The target is peptide deformylase from Elusimicrobiota, an enzyme that removes the formyl group from newly made proteins. The site considered here centres on an exposed strand, with neighbouring strands and a helix close by. All structures and binding effects that follow are predicted by computation rather than measured in a laboratory.

The target sequence, possibly a single domain, is: MAVLKICRYGEPVLRQRTKPAEYGEIAGRLPELLRDMWDTCAAANGVGLAANQIGLPLRLAVIALPVGKDQVRRFVLLNPKIVGKAGLMEEDEGCLSFPGFFAPTKRYAEVKVRAQDEEGRHYELSARGLLAKALQHEIDHLDGKLLIDRVAPVDKSQVKDHLKEVVRSWDKPQSNKAGQKQNGKA

The starting minibinder is: MTEEEIEEVRLRTFDHLRDVVRELIRRLRLRVESLSLLLELHPDGELQKEVTIKLPDSEHTIIVKGPKVPIGDPGNEEALDEMAEELVKKMSEV

Computed backbone of the complex, before any changes:
Amino acid sequence: MAVLKICRYGEPVLRQRTKPAEYGEIAGRLPELLRDMWDTCAAANGVGLAANQIGLPLRLAVIALPVGKDQVRRFVLLNPKIVGKAGLMEEDEGCLSFPGFFAPTKRYAEVKVRAQDEEGRHYELSARGLLAKALQHEIDHLDGKLLIDRVAPVDKSQVKDHLKEVVRSWDKPQSNKAGQKQNGKA
Amino acid sequence: MTEEEIEEVRLRTFDHLRDVVRELIRRLRLRVESLSLLLELHPDGELQKEVTIKLPDSEHTIIVKGPKVPIGDPGNEEALDEMAEELVKKMSEV
Repeated sequence: MAVLKICRYGEPVLRQRTKPAEYGEIAGRLPELLRDMWDTCAAANGVGLAANQIGLPLRLAVIALPVGKDQVRRFVLLNPKIVGKAGLMEEDEGCLSFPGFFAPTKRYAEVKVRAQDEEGRHYELSARGLLAKALQHEIDHLDGKLLIDRVAPVDKSQVKDHLKEVVRSWDKPQSNKAGQKQNGKA
Repeated sequence: MTEEEIEEVRLRTFDHLRDVVRELIRRLRLRVESLSLLLELHPDGELQKEVTIKLPDSEHTIIVKGPKVPIGDPGNEEALDEMAEELVKKMSEV
């Protein structure tokens, strides 16, 4: 129904820890909220979106995982928690709250997540690859953590400088294409 | 091995993988669109490394997957050396 405004780095809601939600208390509004979150995620060409990113400190996220040509597998993450983790992976990671910014982040290669679906039913999910990365990324948002918190120590100084440059560009007219080169890394 | 010792070996192994791959990219002056480093821990206690490099001007992707080696085994260093040789070969073919 609606494409919502996505909060950017620097807005306080992105650093708020969410509390678990009672499904019964939100059930009436959840279908419309989920539709708006998926519309917002799709309009921004995102793989996932946390409620923090639309200004709601609610422990809810959605994932739209590309699984084939024109095919997307959707996950609803109400009250998610990582209950298992293994391995390590590192690759460039972007975020809808950091337009034009990418950084190498350290993630677990494999995670197991416990959550509730759109009907409040509990489920468990084991994941690798892009889904594992997306799960950790979205759950971090719900804990008030951002991808810049997952940068390895050796990279922190360079990433900090890069972030300052990108944030500075958010206040300028769309005249510089430096961010387009960084988008190619995603 | 204690859990702490396992974690330290895993982190050190991963950092070494990163250092080797980044040095190869630098020395060969390879332009890279994306770099993905993966260290898997299999249920039987074996580590397995994988490197994926996507190049900006090519549909080609360089993928090198190392052997499974028990955690803490000196063969992990030999596996990385062999992976580095294969990476150099593949990087030179682009």

In the starting model, the binder's first strand pairs with the target's strand around Leu88 and Glu90, and its first helix lies against the same stretch. Each step makes one mutation in the best design so far.

## Step 1: proline 70 to glutamate

The binder's Pro70 sits in a loop and has no steady contact with the target. The glutamate variant is predicted to associate far less readily than the starting design, and is set aside. Glu70 makes no lasting contact either, so the cost may lie within the binder, where proline's ring could restrain the loop.

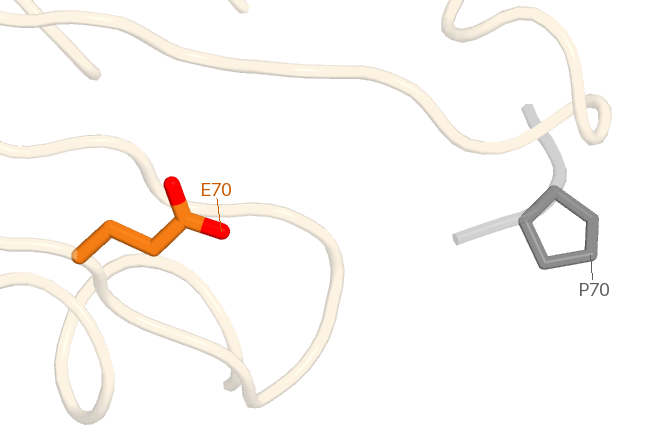
Proline 70 to glutamate, with the old binder laid onto the new pose and no target residue near enough to draw; close-ups show old side chains in gray, new ones in orange and target residues in blue. Throughout, dashed lines are the polar contacts of just the one model drawn; the text counts only contacts that most of the models share.

## Step 2: lysine 49 to phenylalanine

Lys49, on the binder's second strand, does not engage the target. Phenylalanine here seems to enhance predicted affinity, and the variant becomes the best design so far. Phe49 also stays clear of the target, but the binder's Leu11 and Leu39 now pack against the target's Leu88, while its Asp15 comes near the like-charged Glu90. Phenylalanine suits strands and may steady the fold, seating the interface indirectly.

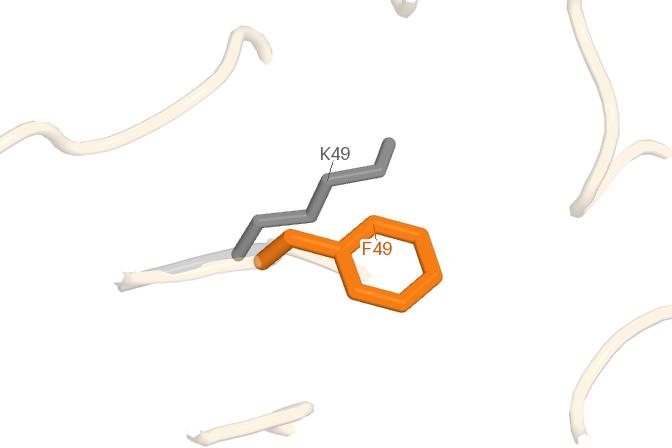
Lysine 49 to phenylalanine, with no target residue near enough to draw.

## Step 3: leucine 11 to glutamate

Leu11, in the binder's first helix, rests on the target's Leu88. Were the binder to take on glutamate, the expected result would be little change in binding, so leucine stays. Glu11 still reaches Leu88 and adds a salt bridge to the target's Lys106. The binder's Arg18 also meets the target's Val154, and Asp15 no longer lies near Glu90. The cost of partly burying a charge may cancel these gains.

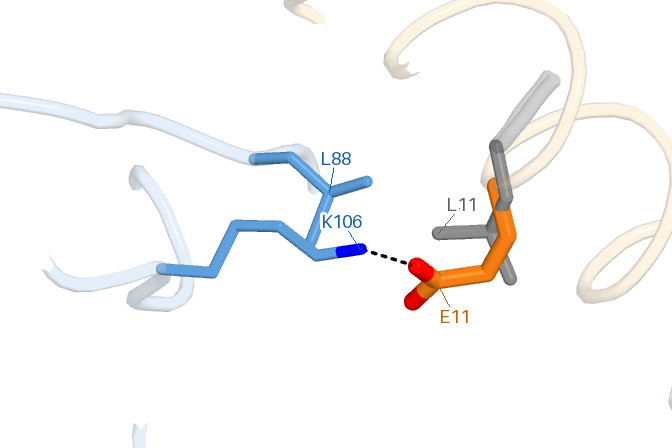
Leucine 11 to glutamate, with the target's Leu88 and Lys106.

## Step 4: phenylalanine 14 to tyrosine

From the first helix, the binder's Phe14 lies against the target's Leu88, Met89, Glu90 and Lys106. Predicted binding deteriorates sharply with tyrosine, and the mutation is dropped. The variant cannot be placed on the target with confidence, so its contacts are unknown. Plausibly, the snug site has neither room nor a hydrogen-bonding partner for the added hydroxyl.

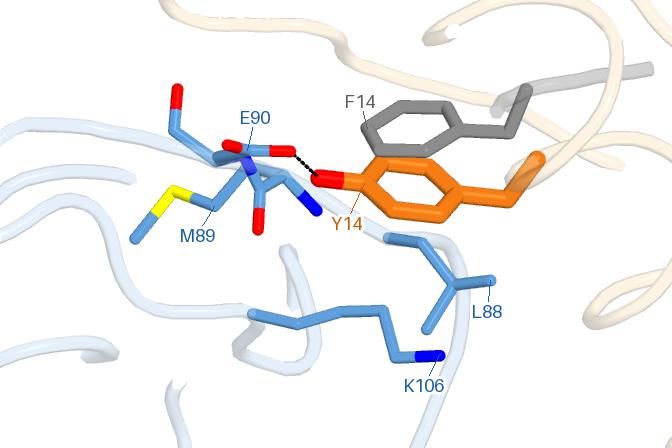
Phenylalanine 14 to tyrosine, with the target's Leu88, Met89, Glu90 and Lys106.

## Step 5: leucine 37 to methionine

Leu37, on the binder's first strand, is hydrogen-bonded backbone to backbone with the target's Glu90. The binder with methionine is predicted to underperform the best design so far, and leucine remains. Met37 keeps the backbone bond and packs against Glu90, but the binder's Leu39 loses its packing on Leu88, and Asp15 parts from Glu90. The flexible side chain may support the paired strand less well.

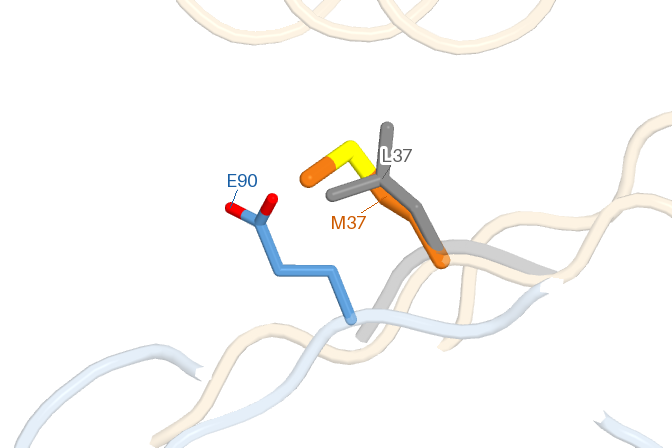
Leucine 37 to methionine, with the target's Glu90.

## Step 6: arginine 27 to lysine

Arg27 belongs to the binder's first helix and has no lasting contact with the target. The lysine variant is computed to associate less readily than the best design so far, and is not kept. Lys27 is likewise unengaged. The only change, that the binder's Asp15 no longer sits near the target's Glu90, does not explain the loss.

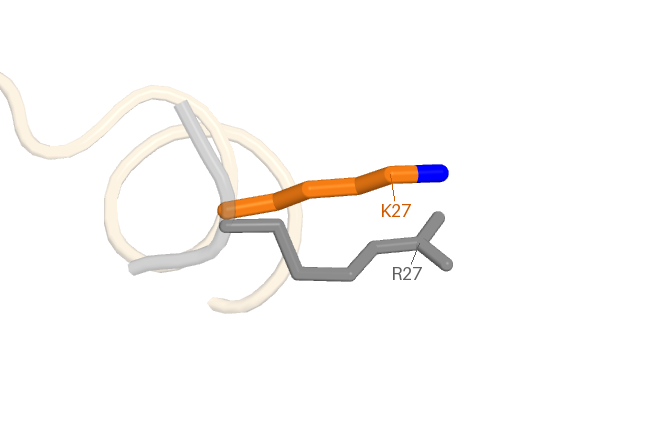
Arginine 27 to lysine, with no target residue near enough to draw.

## Step 7: leucine 38 to phenylalanine

In the best design so far, Leu38 on the first strand only grazes the target's Leu88, Met89 and Ala109. Phenylalanine seems to diminish predicted affinity greatly, so leucine is retained. Phe38 packs against Ala109, the binder's Arg10 meets Leu88, and Asp15 moves away from Glu90. Despite the added contact, the rigid ring may be too bulky for the strands to pair comfortably.

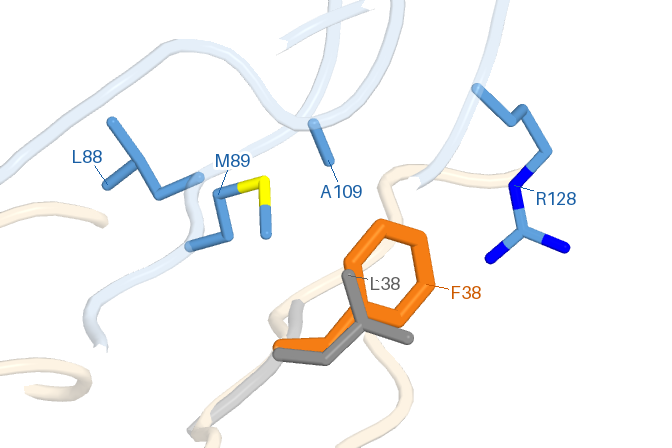
Leucine 38 to phenylalanine, with the target's Leu88, Met89, Ala109 and Arg128.

## Step 8: leucine 35 to methionine

Leu35, also on the first strand, brushes the target's Glu90, Glu91 and Asp92. Were methionine to replace it, the predicted result would be a large loss of binding, and the mutation goes no further. Met35 touches the same residues just as lightly, so the contacts offer no explanation. Leucine's branched shape may matter to the binder's own packing.

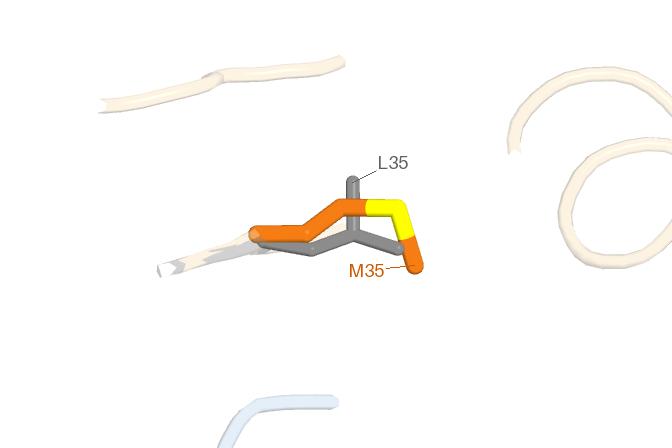
Leucine 35 to methionine, with no target residue near enough to draw.

## Step 9: arginine 22 to asparagine

Arg22 extends from the binder's first helix to form salt bridges with the target's Glu90 and Asp155. Modelled binding deteriorates severely with asparagine, and arginine stays. No reliable arrangement of the complex emerges. Asparagine is short and neutral, and presumably can neither span these acidic groups nor offset their charge.

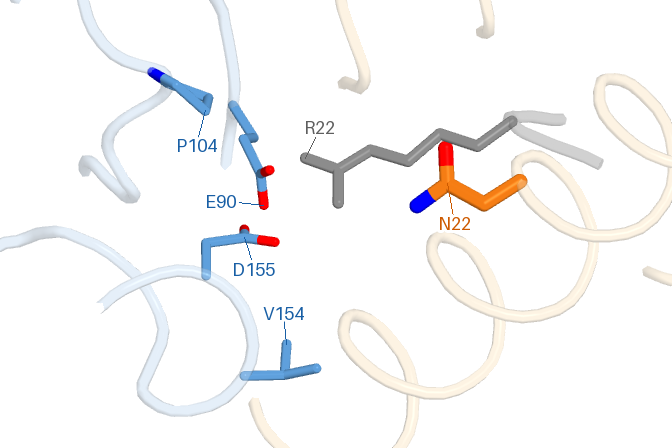
Arginine 22 to asparagine, with the target's Glu90, Pro104, Val154 and Asp155.

## Step 10: arginine 10 to methionine

Arg10, in the first helix, lay against the target's Leu88 at the start but has no steady contact in the best design so far. The binder with methionine is predicted to outbind that design, and takes its place. Met10 packs against the target's Gly87, while the binder's Leu39 loses its packing on Leu88 and Asp15 parts from Glu90. A nonpolar side chain probably suits the exposed backbone at glycine better than a charged one.

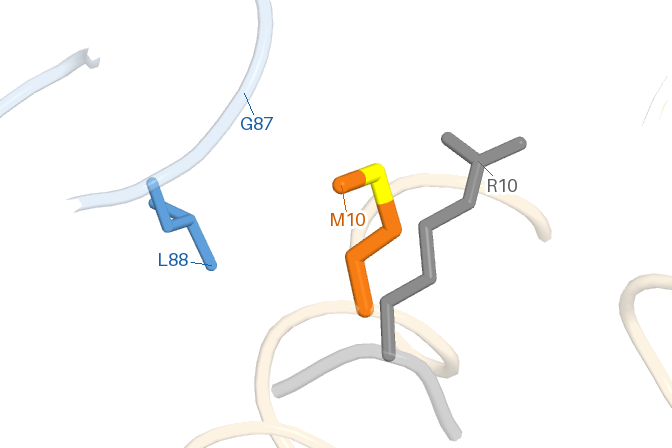
Arginine 10 to methionine, with the target's Gly87 and Leu88.

## Step 11: methionine 10 to lysine

The newly adopted Met10 rests on the target's Gly87. The lysine variant is predicted to associate less readily, so methionine is carried forward. Lys10 leaves Gly87 and only skims Leu88, although the binder's Arg18 and Leu39 gain packing on the target's Val154 and Leu88, respectively. With both arginine and lysine trailing methionine, positive charge appears ill suited here, perhaps because the target's Lys85 lies in the same region.

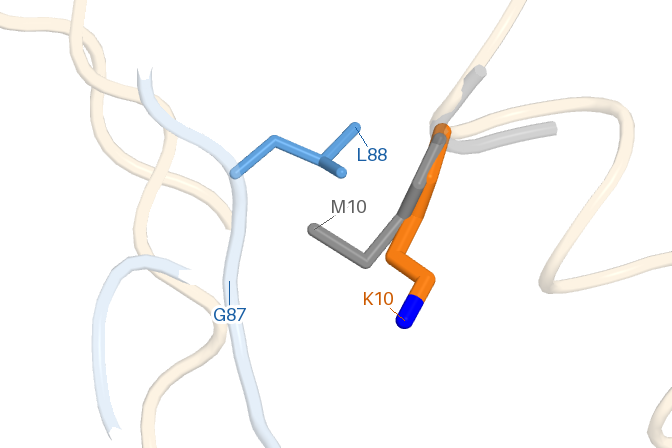
Methionine 10 to lysine, with the target's Gly87 and Leu88.

## Step 12: lysine 65 to tyrosine

Lys65, on the binder's third strand, makes no steady contact with the target. Tyrosine seems to leave predicted affinity intact, and is not adopted. Tyr65 gains no contact, consistent with a tolerant position outside the interface.

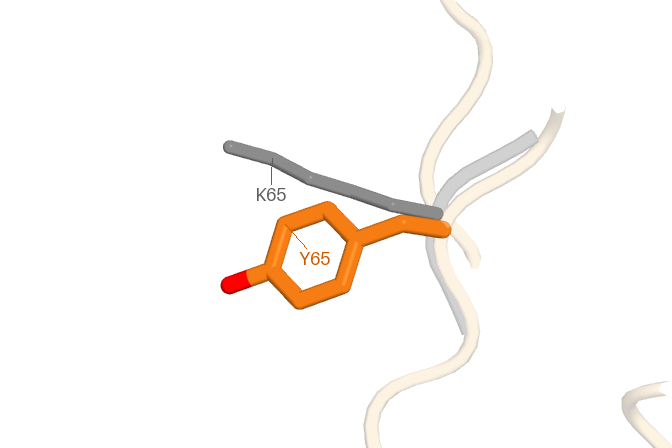
Lysine 65 to tyrosine, with no target residue near enough to draw.

## Step 13: valine 69 to aspartate

Val69 lies in a binder loop and does not engage the target. Were it to become aspartate, the expected result would be essentially no change in binding, so valine remains. Asp69 finds no partner on the target. The binder's Met10 loses its packing on Gly87, which suggests that this contact is not the whole of methionine's benefit.

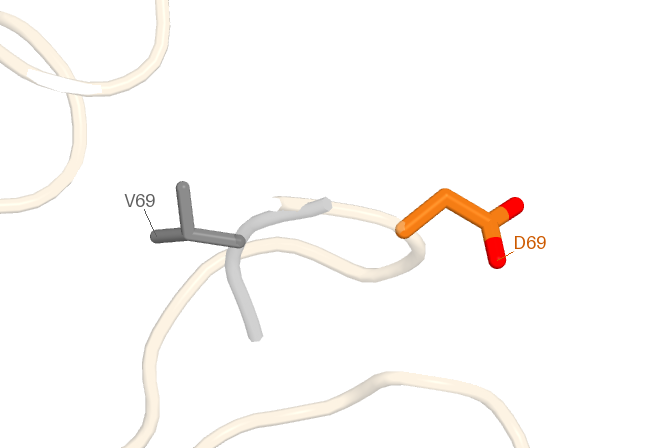
Valine 69 to aspartate, with the old binder laid onto the new pose and no target residue near enough to draw.

## Step 14: lysine 68 to isoleucine

The neighbouring loop residue, Lys68, also lacks a steady target contact. Predicted binding improves with isoleucine, making this the best design so far. Ile68 stays off the target, and the contacts do not account for the gain. A branched side chain might stiffen the loop.

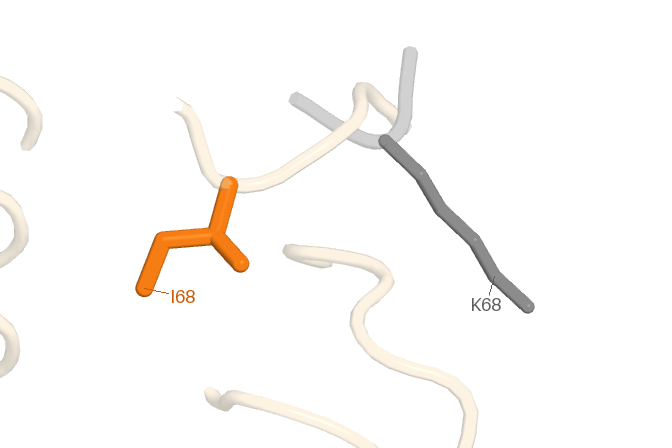
Lysine 68 to isoleucine, with the old binder laid onto the new pose and no target residue near enough to draw.

## Step 15: leucine 37 to tyrosine

The binder's Leu37 now packs against the target's Glu90 as well as bonding to its backbone. The binder with tyrosine is predicted to roughly match the best design so far, and leucine is kept. Tyr37 preserves both interactions. Although methionine fared worse in an earlier design, the position apparently has room for a larger, strand-favoring side chain.

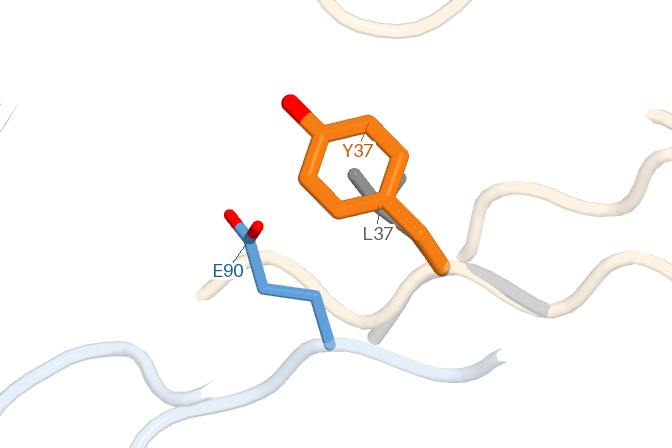
Leucine 37 to tyrosine, with the target's Glu90.

## What this target wants from a binder

The best design overall combines arginine 10 to methionine, lysine 49 to phenylalanine and lysine 68 to isoleucine. It is predicted to bind far better than the starting design, with a confidently modelled interface.

Its sequence is: MTEEEIEEVMLRTFDHLRDVVRELIRRLRLRVESLSLLLELHPDGELQFEVTIKLPDSEHTIIVKGPIVPIGDPGNEEALDEMAEELVKKMSEV

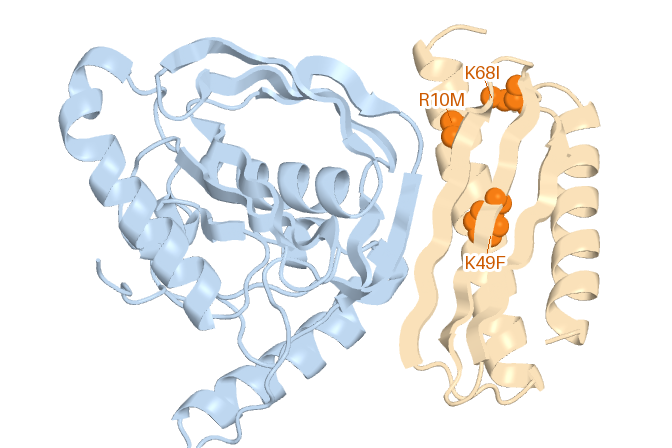
The final complex, with the target in pale blue, the binder in pale orange and the side chains that differ from the start as orange spheres.

The predictions favor a binder that pairs with the target's exposed strand, through backbone hydrogen bonds from Leu37 to the target's Glu90 and from Leu39 to its Leu88. Leucine is preferred to methionine at binder position 35 and to phenylalanine at 38, beside the target's Ala109, while 37 accepts leucine or tyrosine. The binder's Ser36 hydrogen-bonds to Glu91 and its Glu40 pairs with Arg128, though neither was varied.

On the helix, the predictions favor phenylalanine at 14, against the target's stretch from Leu88 to Glu90 and its Lys106, and arginine at 22, bridging Glu90 and Asp155. Position 10 prefers nonpolar methionine, and 11 can cover Leu88 with leucine or glutamate. Untested salt bridges also join the binder's Glu7, Asp15 and Arg18 to the target's Lys85, Lys106 and Glu90, respectively.

The modelled results argue against a hydroxyl on the ring at 14, a short neutral residue at 22, positive charge at 10 and methionine at 37. Away from the interface, they favor keeping Arg27 and Pro70 and placing hydrophobic residues at 49 and 68, probably for the sake of the binder's own structure.